Editing a minibinder against an AraC family transcriptional regulator

The target is an AraC family transcriptional regulator from Listeriaceae.

Target sequence: PKKEAATSSKTSGEHKEIKQAIRYIKKNIHRSITLEEVANHVYLSPFYLSKLFKNELNINFINYVNEQKMLYAKEQLEKSDWAVHTIAKNLGFSRASYFCKVFKKEFKMTPKEYRDSLK

Starting binder sequence: MSLAERLYREFLREYREKRRRYPGSRRIREAMRRHLRRFRRALRRLARGASEEVLEDAFDAALLSFQSGIEEVLFEEAEEAQ

Backbone model:
Amino acid sequence: PKKEAATSSKTSGEHKEIKQAIRYIKKNIHRSITLEEVANHVYLSPFYLSKLFKNELNINFINYVNEQKMLYAKEQLEKSDWAVHTIAKNLGFSRASYFCKVFKKEFKMTPKEYRDSLK
Amino acid sequence: MSLAERLYREFLREYREKRRRYPGSRRIREAMRRHLRRFRRALRRLARGASEEVLEDAFDAALLSFQSGIEEVLFEEAEEAQ
């Protein structure tokens, strides 16, 4: 039972911390977010938080954060008339051009093209 | 100061911050050095005629790759510690 109990305990604790990390990321999506600050928030080392993201979500932390920012950006393009550069700035991107490249990689079109496609 | 030099200094700030955070890991230090060398080389190639937008895009991509590469080593070390 030692292996099973330890595995069950780790899995249960890991589910709590990953949920807390995801919640923190969503709450703070409007700014730059680091692995180290999230790890501190959920009381884990960066080593173990990195492990949680890879093992539970099959994606590393920084790419997960960028993916979530792109989903938020898509929502803002649908719901608001904010300029693309304003959306990028409000998501912590220092350069709109880079934001557009990441968005296009994720959704296969630029933010402007996406918004235009909804009309 | 040129844009390339300013971007290099900005990358170095991130580099130094990560070095302080992970002082005991040889693998993280080696990965960090590889990313710094790669970025420096890219800047030398691009600064000779690249627009500011191209230089800034290269910086943003390099910084993401640096952060992701460190995370890969962190993951590997966490797996080995189990």
């Amino acid at each position: 039972p030692k292996k099973e109990a330890a595995t069950s305990s780790k899995t249960s604790g890991e589910h709590k911390e990953i949920k807390q990390a995801i919640r923190y990321i969503k709450k703070n999506i409007h700014r730059s977010i680091t692995l180290e600050e999230v790890a501190n928030h959920v009381y884990l080392s960066p080593f173990y938080l990195s492990k949680l993201f890879k093992n539970e979500l099959n994606i590393n932390f920084i790419n997960y954060v960028n993916e979530q920012k792109m989903l938020y950006a898509k929502e803002q393009l649908e719901k608001s008339d904010w300029a693309v550069h304003t959306i990028a700035k409000n998501l912590g991107f220092s350069r709109a051009s880079y934001f557009c490249k990441v968005f296009k990689k994720e959704f296969k079109m630029t933010p402007k093209e996406y918004r235009d496609s909804l009309k | 100061m040129s844009l390339a030099e300013r971007l290099y200094r900005e990358f170095l700030r991130e580099y130094r911050e990560k070095r302080r955070r992970y002082p005991g890991s040889r693998r993280i230090r080696e990965a960090m050095r590889r990313h710094l060398r790669r970025f420096r080389r890219a800047l030398r190639r691009l600064a000779r005629g690249a627009s500011e937008e191209v230089l800034e895009d290269a910086f943003d991509a390099a910084l993401l790759s640096f952060q992701s590469g460190i995370e890969e080593v962190l993951f590997e070390e966490a797996e080995e510690a189990q």

All structures and outcomes here are computed predictions, with nothing measured in an assay.

Is the p.Glu77Val variant predicted to bind more poorly than the starting design? No, it is predicted to bind better. Binder position 77, in helix 3, rests against target Phe47 before and after the edit. Valine probably suits this aromatic ring better than a charged glutamate does. The variant becomes the template, the best design so far, on which further edits are made.

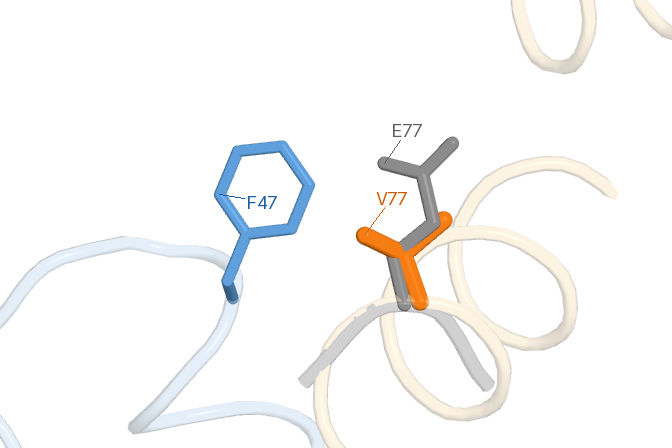
The p.Glu77Val edit beside target Phe47, with the old side chain gray, the new one orange and the target blue. In every panel, a dashed line is a polar contact in that particular model; the description keeps to bonds found in a majority of the models.

Does p.Lys18His raise, lower or preserve predicted binding? It lowers it. Lys18, in binder helix 1, forms a salt bridge with target Glu36, whereas histidine makes no lasting contact. Binder Tyr22 also loses its hydrogen bond to Glu36 and its packing against target Phe47. Shorter and mostly uncharged, histidine seems a poor partner for the acid, and the template keeps lysine.

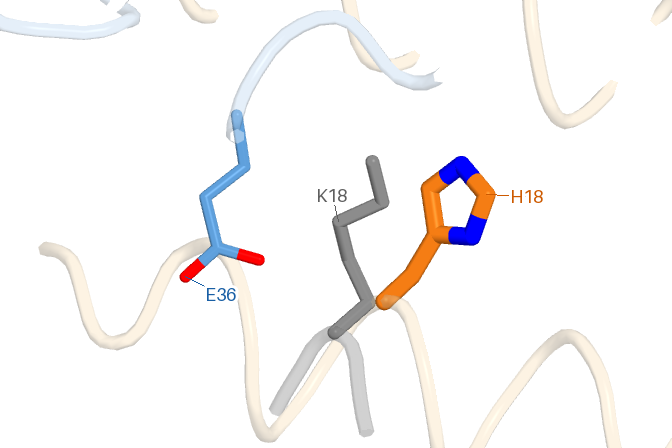
The p.Lys18His edit with target Glu36.

What is the likely effect of p.Leu74Phe? A large loss in predicted binding. Leu74, in binder helix 3, lies against target Phe47, and phenylalanine reaches target Pro46 and Ser50 as well. However, binder Lys18 loses its salt bridge to target Glu36, and binder Tyr22 stops packing against that residue. The bulkier ring may push this part of the binder out of place. Leucine stays.

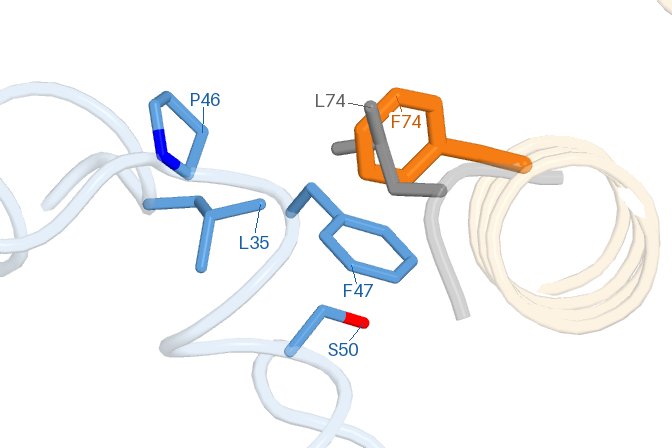
The p.Leu74Phe edit among target Leu35, Pro46, Phe47 and Ser50.

Is the p.Ala61Asp variant expected to be a poorer binder than the template? No, it is expected to be a better one. Ala61, in binder helix 3, has no stable contact, while aspartate forms a salt bridge with target Lys101. Neighboring binder Asp60 gains hydrogen bonds to target Ser97 and the backbone of target Tyr98. These polar gains plausibly outweigh some packing lost elsewhere, and Asp61 joins the template.

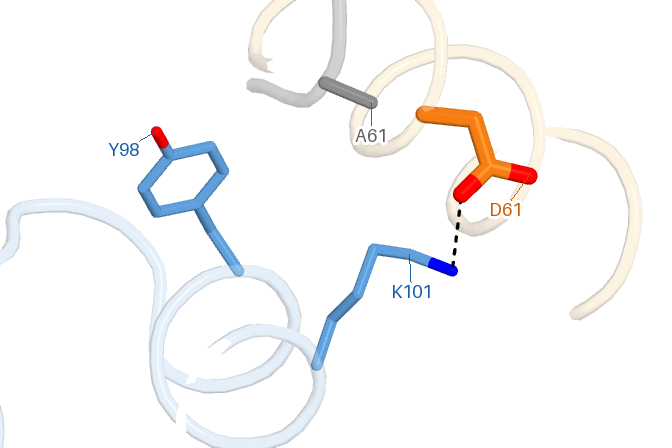
The p.Ala61Asp edit with target Tyr98 and Lys101.

Does p.Ser68Asn + p.Phe75Tyr raise, lower or preserve modelled binding? It raises it. In binder helix 3, Asn68 keeps the hydrogen bond that serine makes to target Asn60 and adds one to target Asn63. Binder Tyr75 still lies along target Lys51 and Lys54, and now hydrogen-bonds to target Asn55. Each edit adds a polar partner while keeping the old ones, so either or both could explain the gain. Both are carried forward.

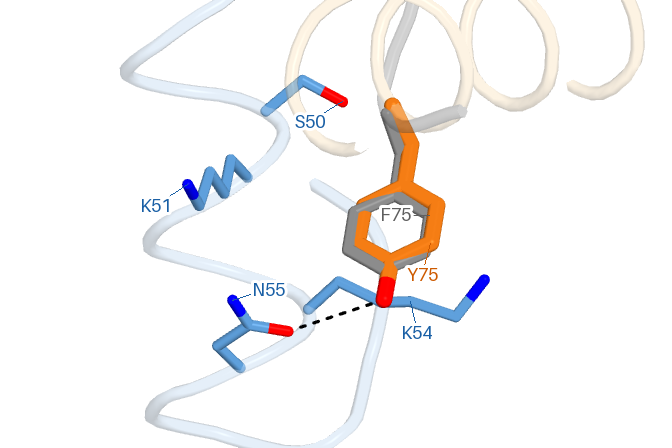
The p.Phe75Tyr edit with target Ser50, Lys51, Lys54 and Asn55.

What is the likely effect of p.Arg9Ala + p.Gln67Leu? No real change in predicted binding. Binder position 9, in helix 1, has no lasting target contact with either side chain. In helix 3, binder Gln67 hydrogen-bonds to target Tyr98, whereas leucine only grazes that residue and target Ile62. The bond may be worth little, though a paired edit cannot settle that. Neither edit is kept.

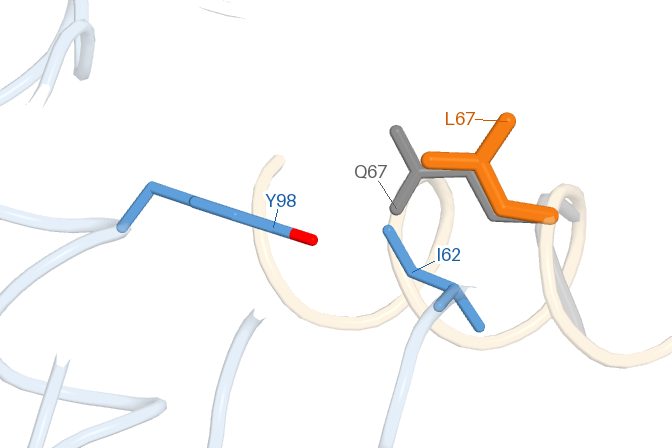
The p.Gln67Leu edit with target Ile62 and Tyr98.

Does p.Gln67Leu alone give a poorer predicted binder than the template? No, an equivalent one. The hydrogen bond to target Tyr98 again gives way to a glancing touch on target Ile62 and Tyr98. With binder Arg9 intact, this suggests that the bond is dispensable, perhaps because water satisfies glutamine about as well. The template is unchanged.

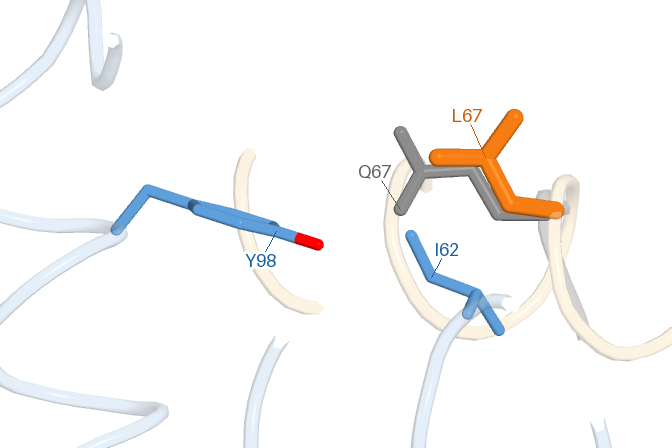
The lone p.Gln67Leu edit near target Ile62 and Tyr98.

Does p.Arg13Ala + p.Asp61Ser + p.Gln67Leu raise, lower or preserve computed binding? It preserves it. Binder position 13, in helix 1, has no steady partner on the target either way, and binder Leu67 again only brushes the surface. At binder position 61, the salt bridge to target Lys101 becomes a hydrogen bond, so a small neutral polar group appears able to serve that lysine too. The template stays as it is.

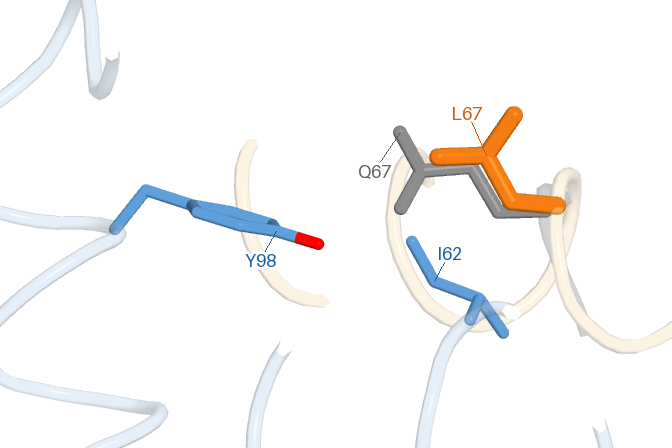
The p.Gln67Leu edit of this variant, with target Ile62 and Tyr98.

What is p.Asp57Tyr likely to do? It is predicted to weaken binding greatly. Asp57, in binder helix 3, forms a salt bridge with target Lys101, which tyrosine scarcely touches. Binder Leu63 also loses its contact with target Tyr98, and a new salt bridge from binder Glu56 to target Arg95 does not make up the difference. The site appears to favor a compact acid over a large neutral ring, and aspartate stays.

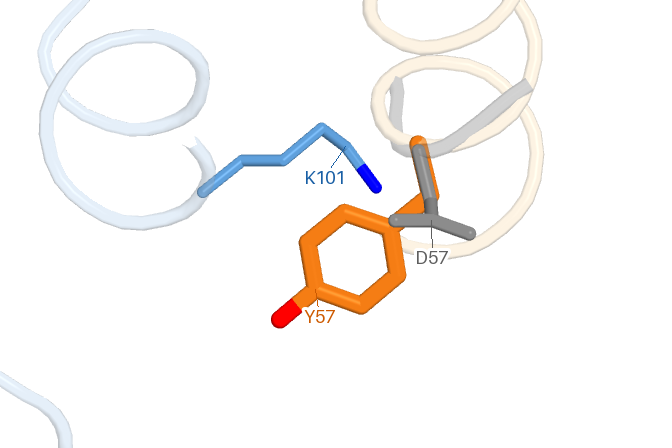
The p.Asp57Tyr edit with target Lys101.

Is the p.Arg21Ile + p.Asn68Ile + p.Leu74Ala variant modelled as a poorer binder than the template? Yes, a far poorer one. Arg21, in binder helix 1, gives up a hydrogen bond to target Thr34 and a salt bridge to target Glu36, leaving an isoleucine that skims target Leu35 and Pro46. Binder Lys18 and Tyr22 lose their bonds to Glu36 too, although binder Arg20 gains one.

Binder Ile68 rests on target Asn63 but cannot make asparagine's hydrogen bonds, and binder Ala74 offers target Phe47 less surface than leucine does. Any of these changes could contribute, and all are discarded.

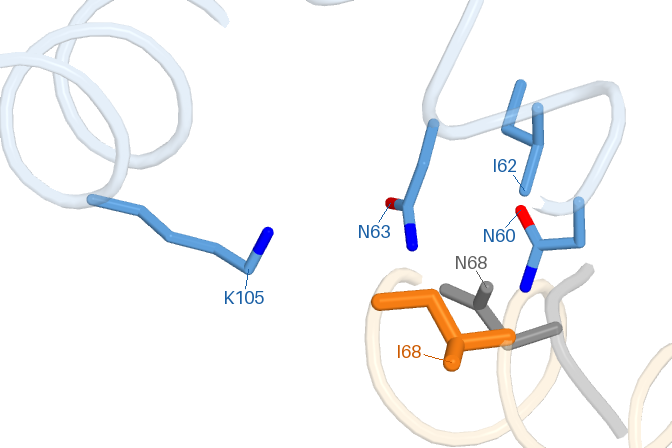
The p.Asn68Ile edit with target Asn60, Ile62, Asn63 and Lys105.

Does p.Glu14Leu + p.Asp61Ser + p.Gln67Leu raise, lower or preserve predicted binding? It raises it. Binder Ser61 again replaces the salt bridge to target Lys101 with a hydrogen bond. Binder Leu67 gives up the bond to target Tyr98, but this time settles against the nonpolar target Ile62. Binder Lys18 gains packing on target Glu36, and binder Glu56 gains a salt bridge to target Arg95.

The same edits at 61 and 67 bring no gain alongside p.Arg13Ala, which points toward a role for p.Glu14Leu without isolating it. Binder position 14, in helix 1, has no stable target contact before or after, so any effect is presumably indirect. All three edits enter the template.

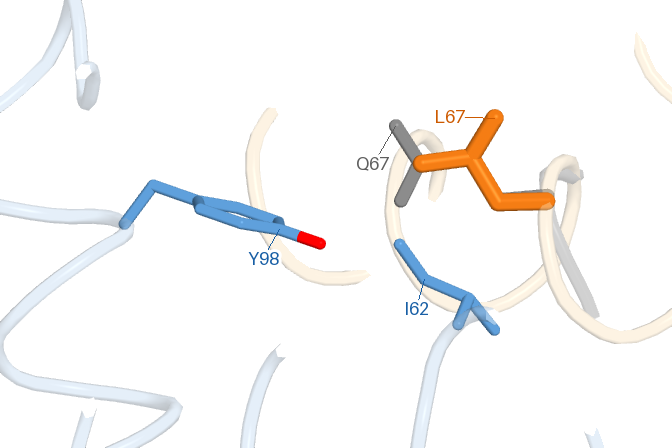
The p.Gln67Leu edit in this combination, beside target Ile62 and Tyr98.

What is the likely effect of p.Lys18Arg? A loss in predicted binding. Arginine keeps the positive charge, yet loses both the packing and the salt bridge that binder Lys18 makes with target Glu36. Binder Arg21 picks up a bridge to that acid without rescuing the variant. Since histidine also fares worse, lysine's shape and reach seem to matter along with its charge, and it stays.

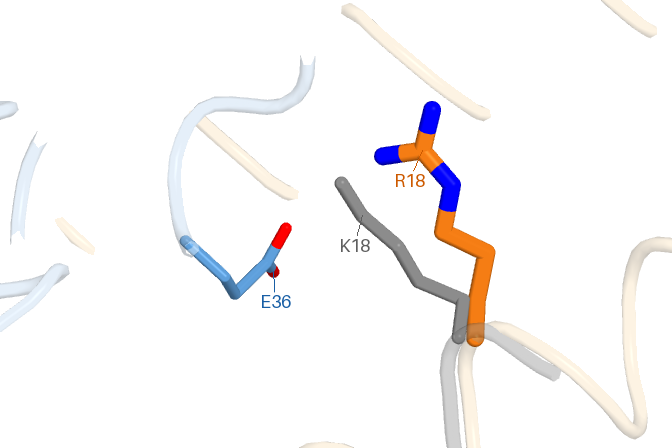
The p.Lys18Arg edit with target Glu36.

Is the p.Arg21Ile + p.Leu63Tyr variant predicted to bind more poorly than the template? No, about equally. Binder position 21 still leans on target Glu36, and binder position 63, in helix 3, still lies against target Tyr98. Elsewhere some packing is gained and some lost, and the bridge from binder Glu56 to target Arg95 disappears. The changes appear to be minor or to balance out, and neither edit is adopted.

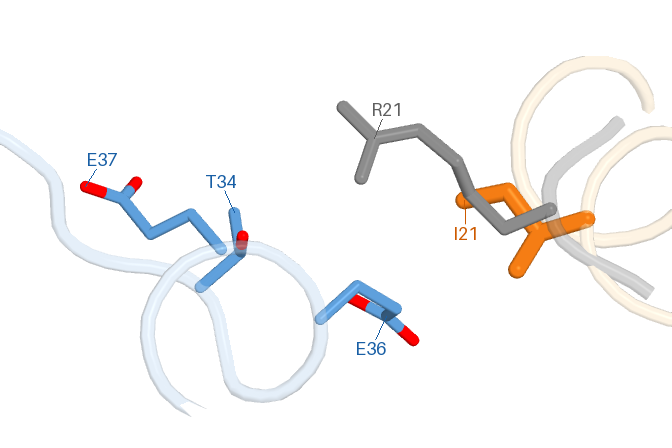
The p.Arg21Ile edit with target Thr34, Glu36 and Glu37.

Does p.Glu56Trp raise, lower or preserve modelled binding? It lowers it sharply. In binder helix 3, tryptophan lies against target Arg95 in place of glutamate's salt bridge. Binder Asp60 loses its hydrogen bond to the backbone of target Tyr98, and binder Leu64 loses its packing on that residue. The previous variant sheds the same salt bridge at no clear cost, so disruption by the bulky ring is the likelier cause. Glutamate stays.

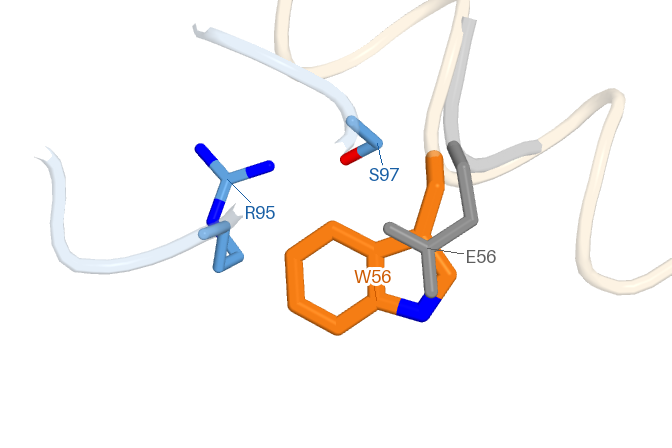
The p.Glu56Trp edit with target Arg95 and Ser97.

What is the likely effect of p.Leu63Tyr alone? No real change in computed binding. Leucine and tyrosine both rest against target Tyr98, and the added hydroxyl finds no new partner. Either side chain seems to supply enough surface here, and the template retains leucine.

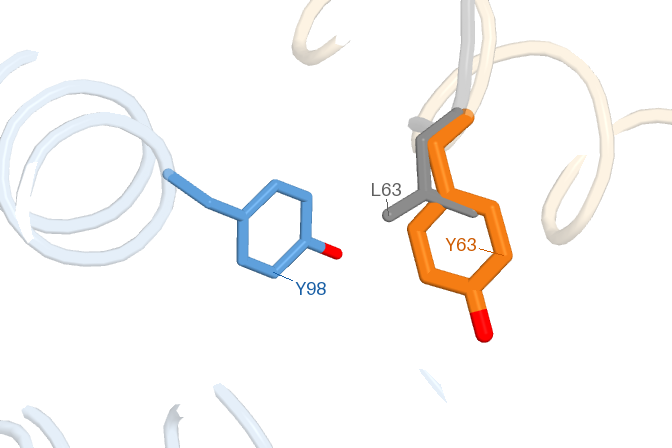
The p.Leu63Tyr edit with target Tyr98.

Is the p.Glu72Asp variant expected to be a poorer binder than the template? No, an equivalent one. Glu72, in binder helix 3, has no lasting contact in this template, whereas aspartate forms a salt bridge with target Lys54. The pairing may only repay the cost of drawing both charges away from water. The edit is not kept.

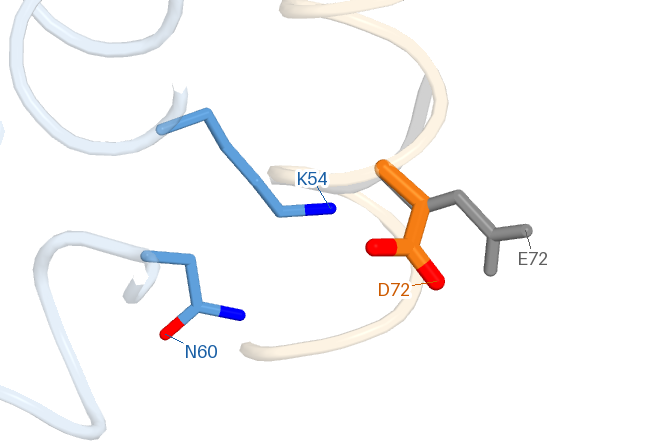
The p.Glu72Asp edit with target Lys54 and Asn60.

Does p.Arg21Ile + p.Pro23Ala raise, lower or preserve predicted binding? It preserves it. Binder Ile21 touches target Glu36 as arginine does, and binder position 23, in the loop after helix 1, makes no steady contact either way. Binder Leu74 gains contact with target Pro46, while binder Glu56 loses its salt bridge. Arginine again seems optional at position 21 in this template, which remains unchanged.

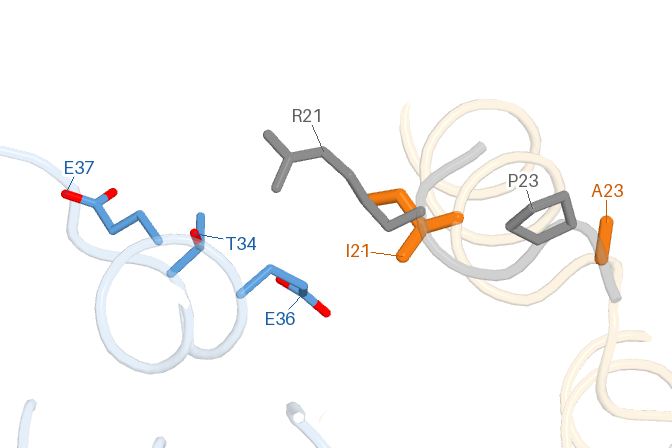
The p.Arg21Ile + p.Pro23Ala edits with target Thr34, Glu36 and Glu37.

What is p.Ile28Val likely to do? It leaves predicted binding about the same. Ile28, in binder helix 2, sits against target Phe47, and valine keeps that contact despite being one carbon smaller. Either branched nonpolar side chain seems adequate, and isoleucine stays.

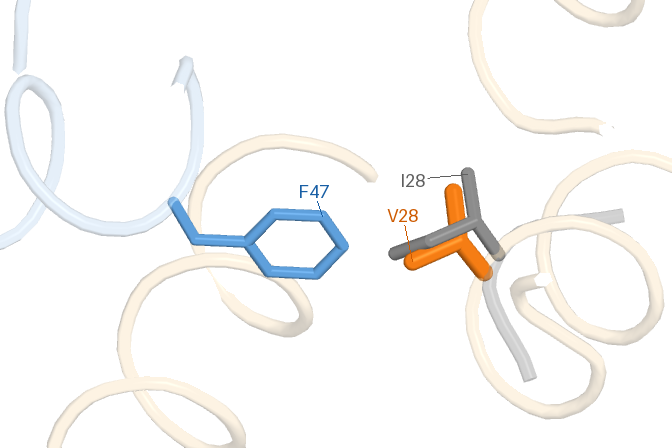
The p.Ile28Val edit with target Phe47.

The best design overall is therefore the template produced by p.Glu14Leu + p.Asp61Ser + p.Gln67Leu. Relative to the start, it carries p.Glu14Leu + p.Ala61Ser + p.Gln67Leu + p.Ser68Asn + p.Phe75Tyr + p.Glu77Val. It is predicted to bind far better than the starting design, and its interface is modelled with confidence.

Final binder sequence: MSLAERLYREFLRLYREKRRRYPGSRRIREAMRRHLRRFRRALRRLARGASEEVLEDAFDSALLSFLNGIEEVLYEVAEEAQ

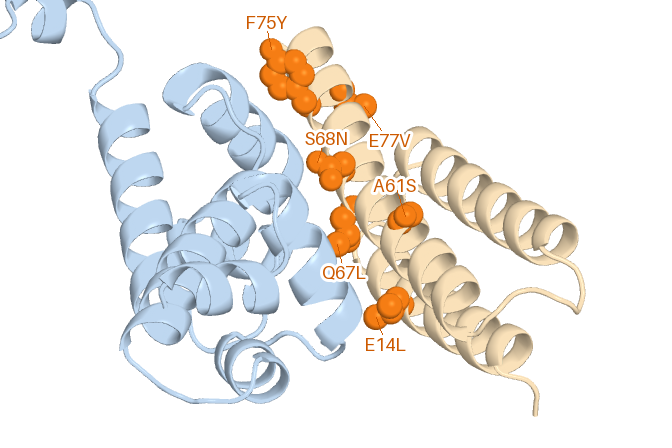
The whole final complex, with the target pale blue, the binder pale orange and the side chains that differ from the start as orange spheres.

The predictions favor a binder whose helix 3 matches the target patch by patch. Binder Glu56, Asp57 and Asp60 supply acids for target Arg95 and Lys101, helped by a small polar residue, aspartate or serine, at 61. Nonpolar side chains at binder positions 28, 74 and 77 surround target Phe47, while leucines at 63, 64 and 67 cover target Tyr98 and Ile62. Binder Asn68 and Tyr75, favored as a pair, hydrogen-bond to the target's asparagines. From helix 1, binder Lys18 suits target Glu36 better than histidine or arginine does. Binder Tyr22, Asp60, Glu71 and Glu79 also make polar contacts in the final model, though no edit tests them.

The predictions disfavor large aromatic rings at binder positions 56, 57 and 74, and likewise the combination of isoleucines at 21 and 68 with alanine at 74. They tolerate isoleucine at 21 in other company, valine at 28, tyrosine at 63 and aspartate at 72. An added contact is no guarantee of stronger predicted binding, so each side chain is best judged together with what happens to the contacts around it.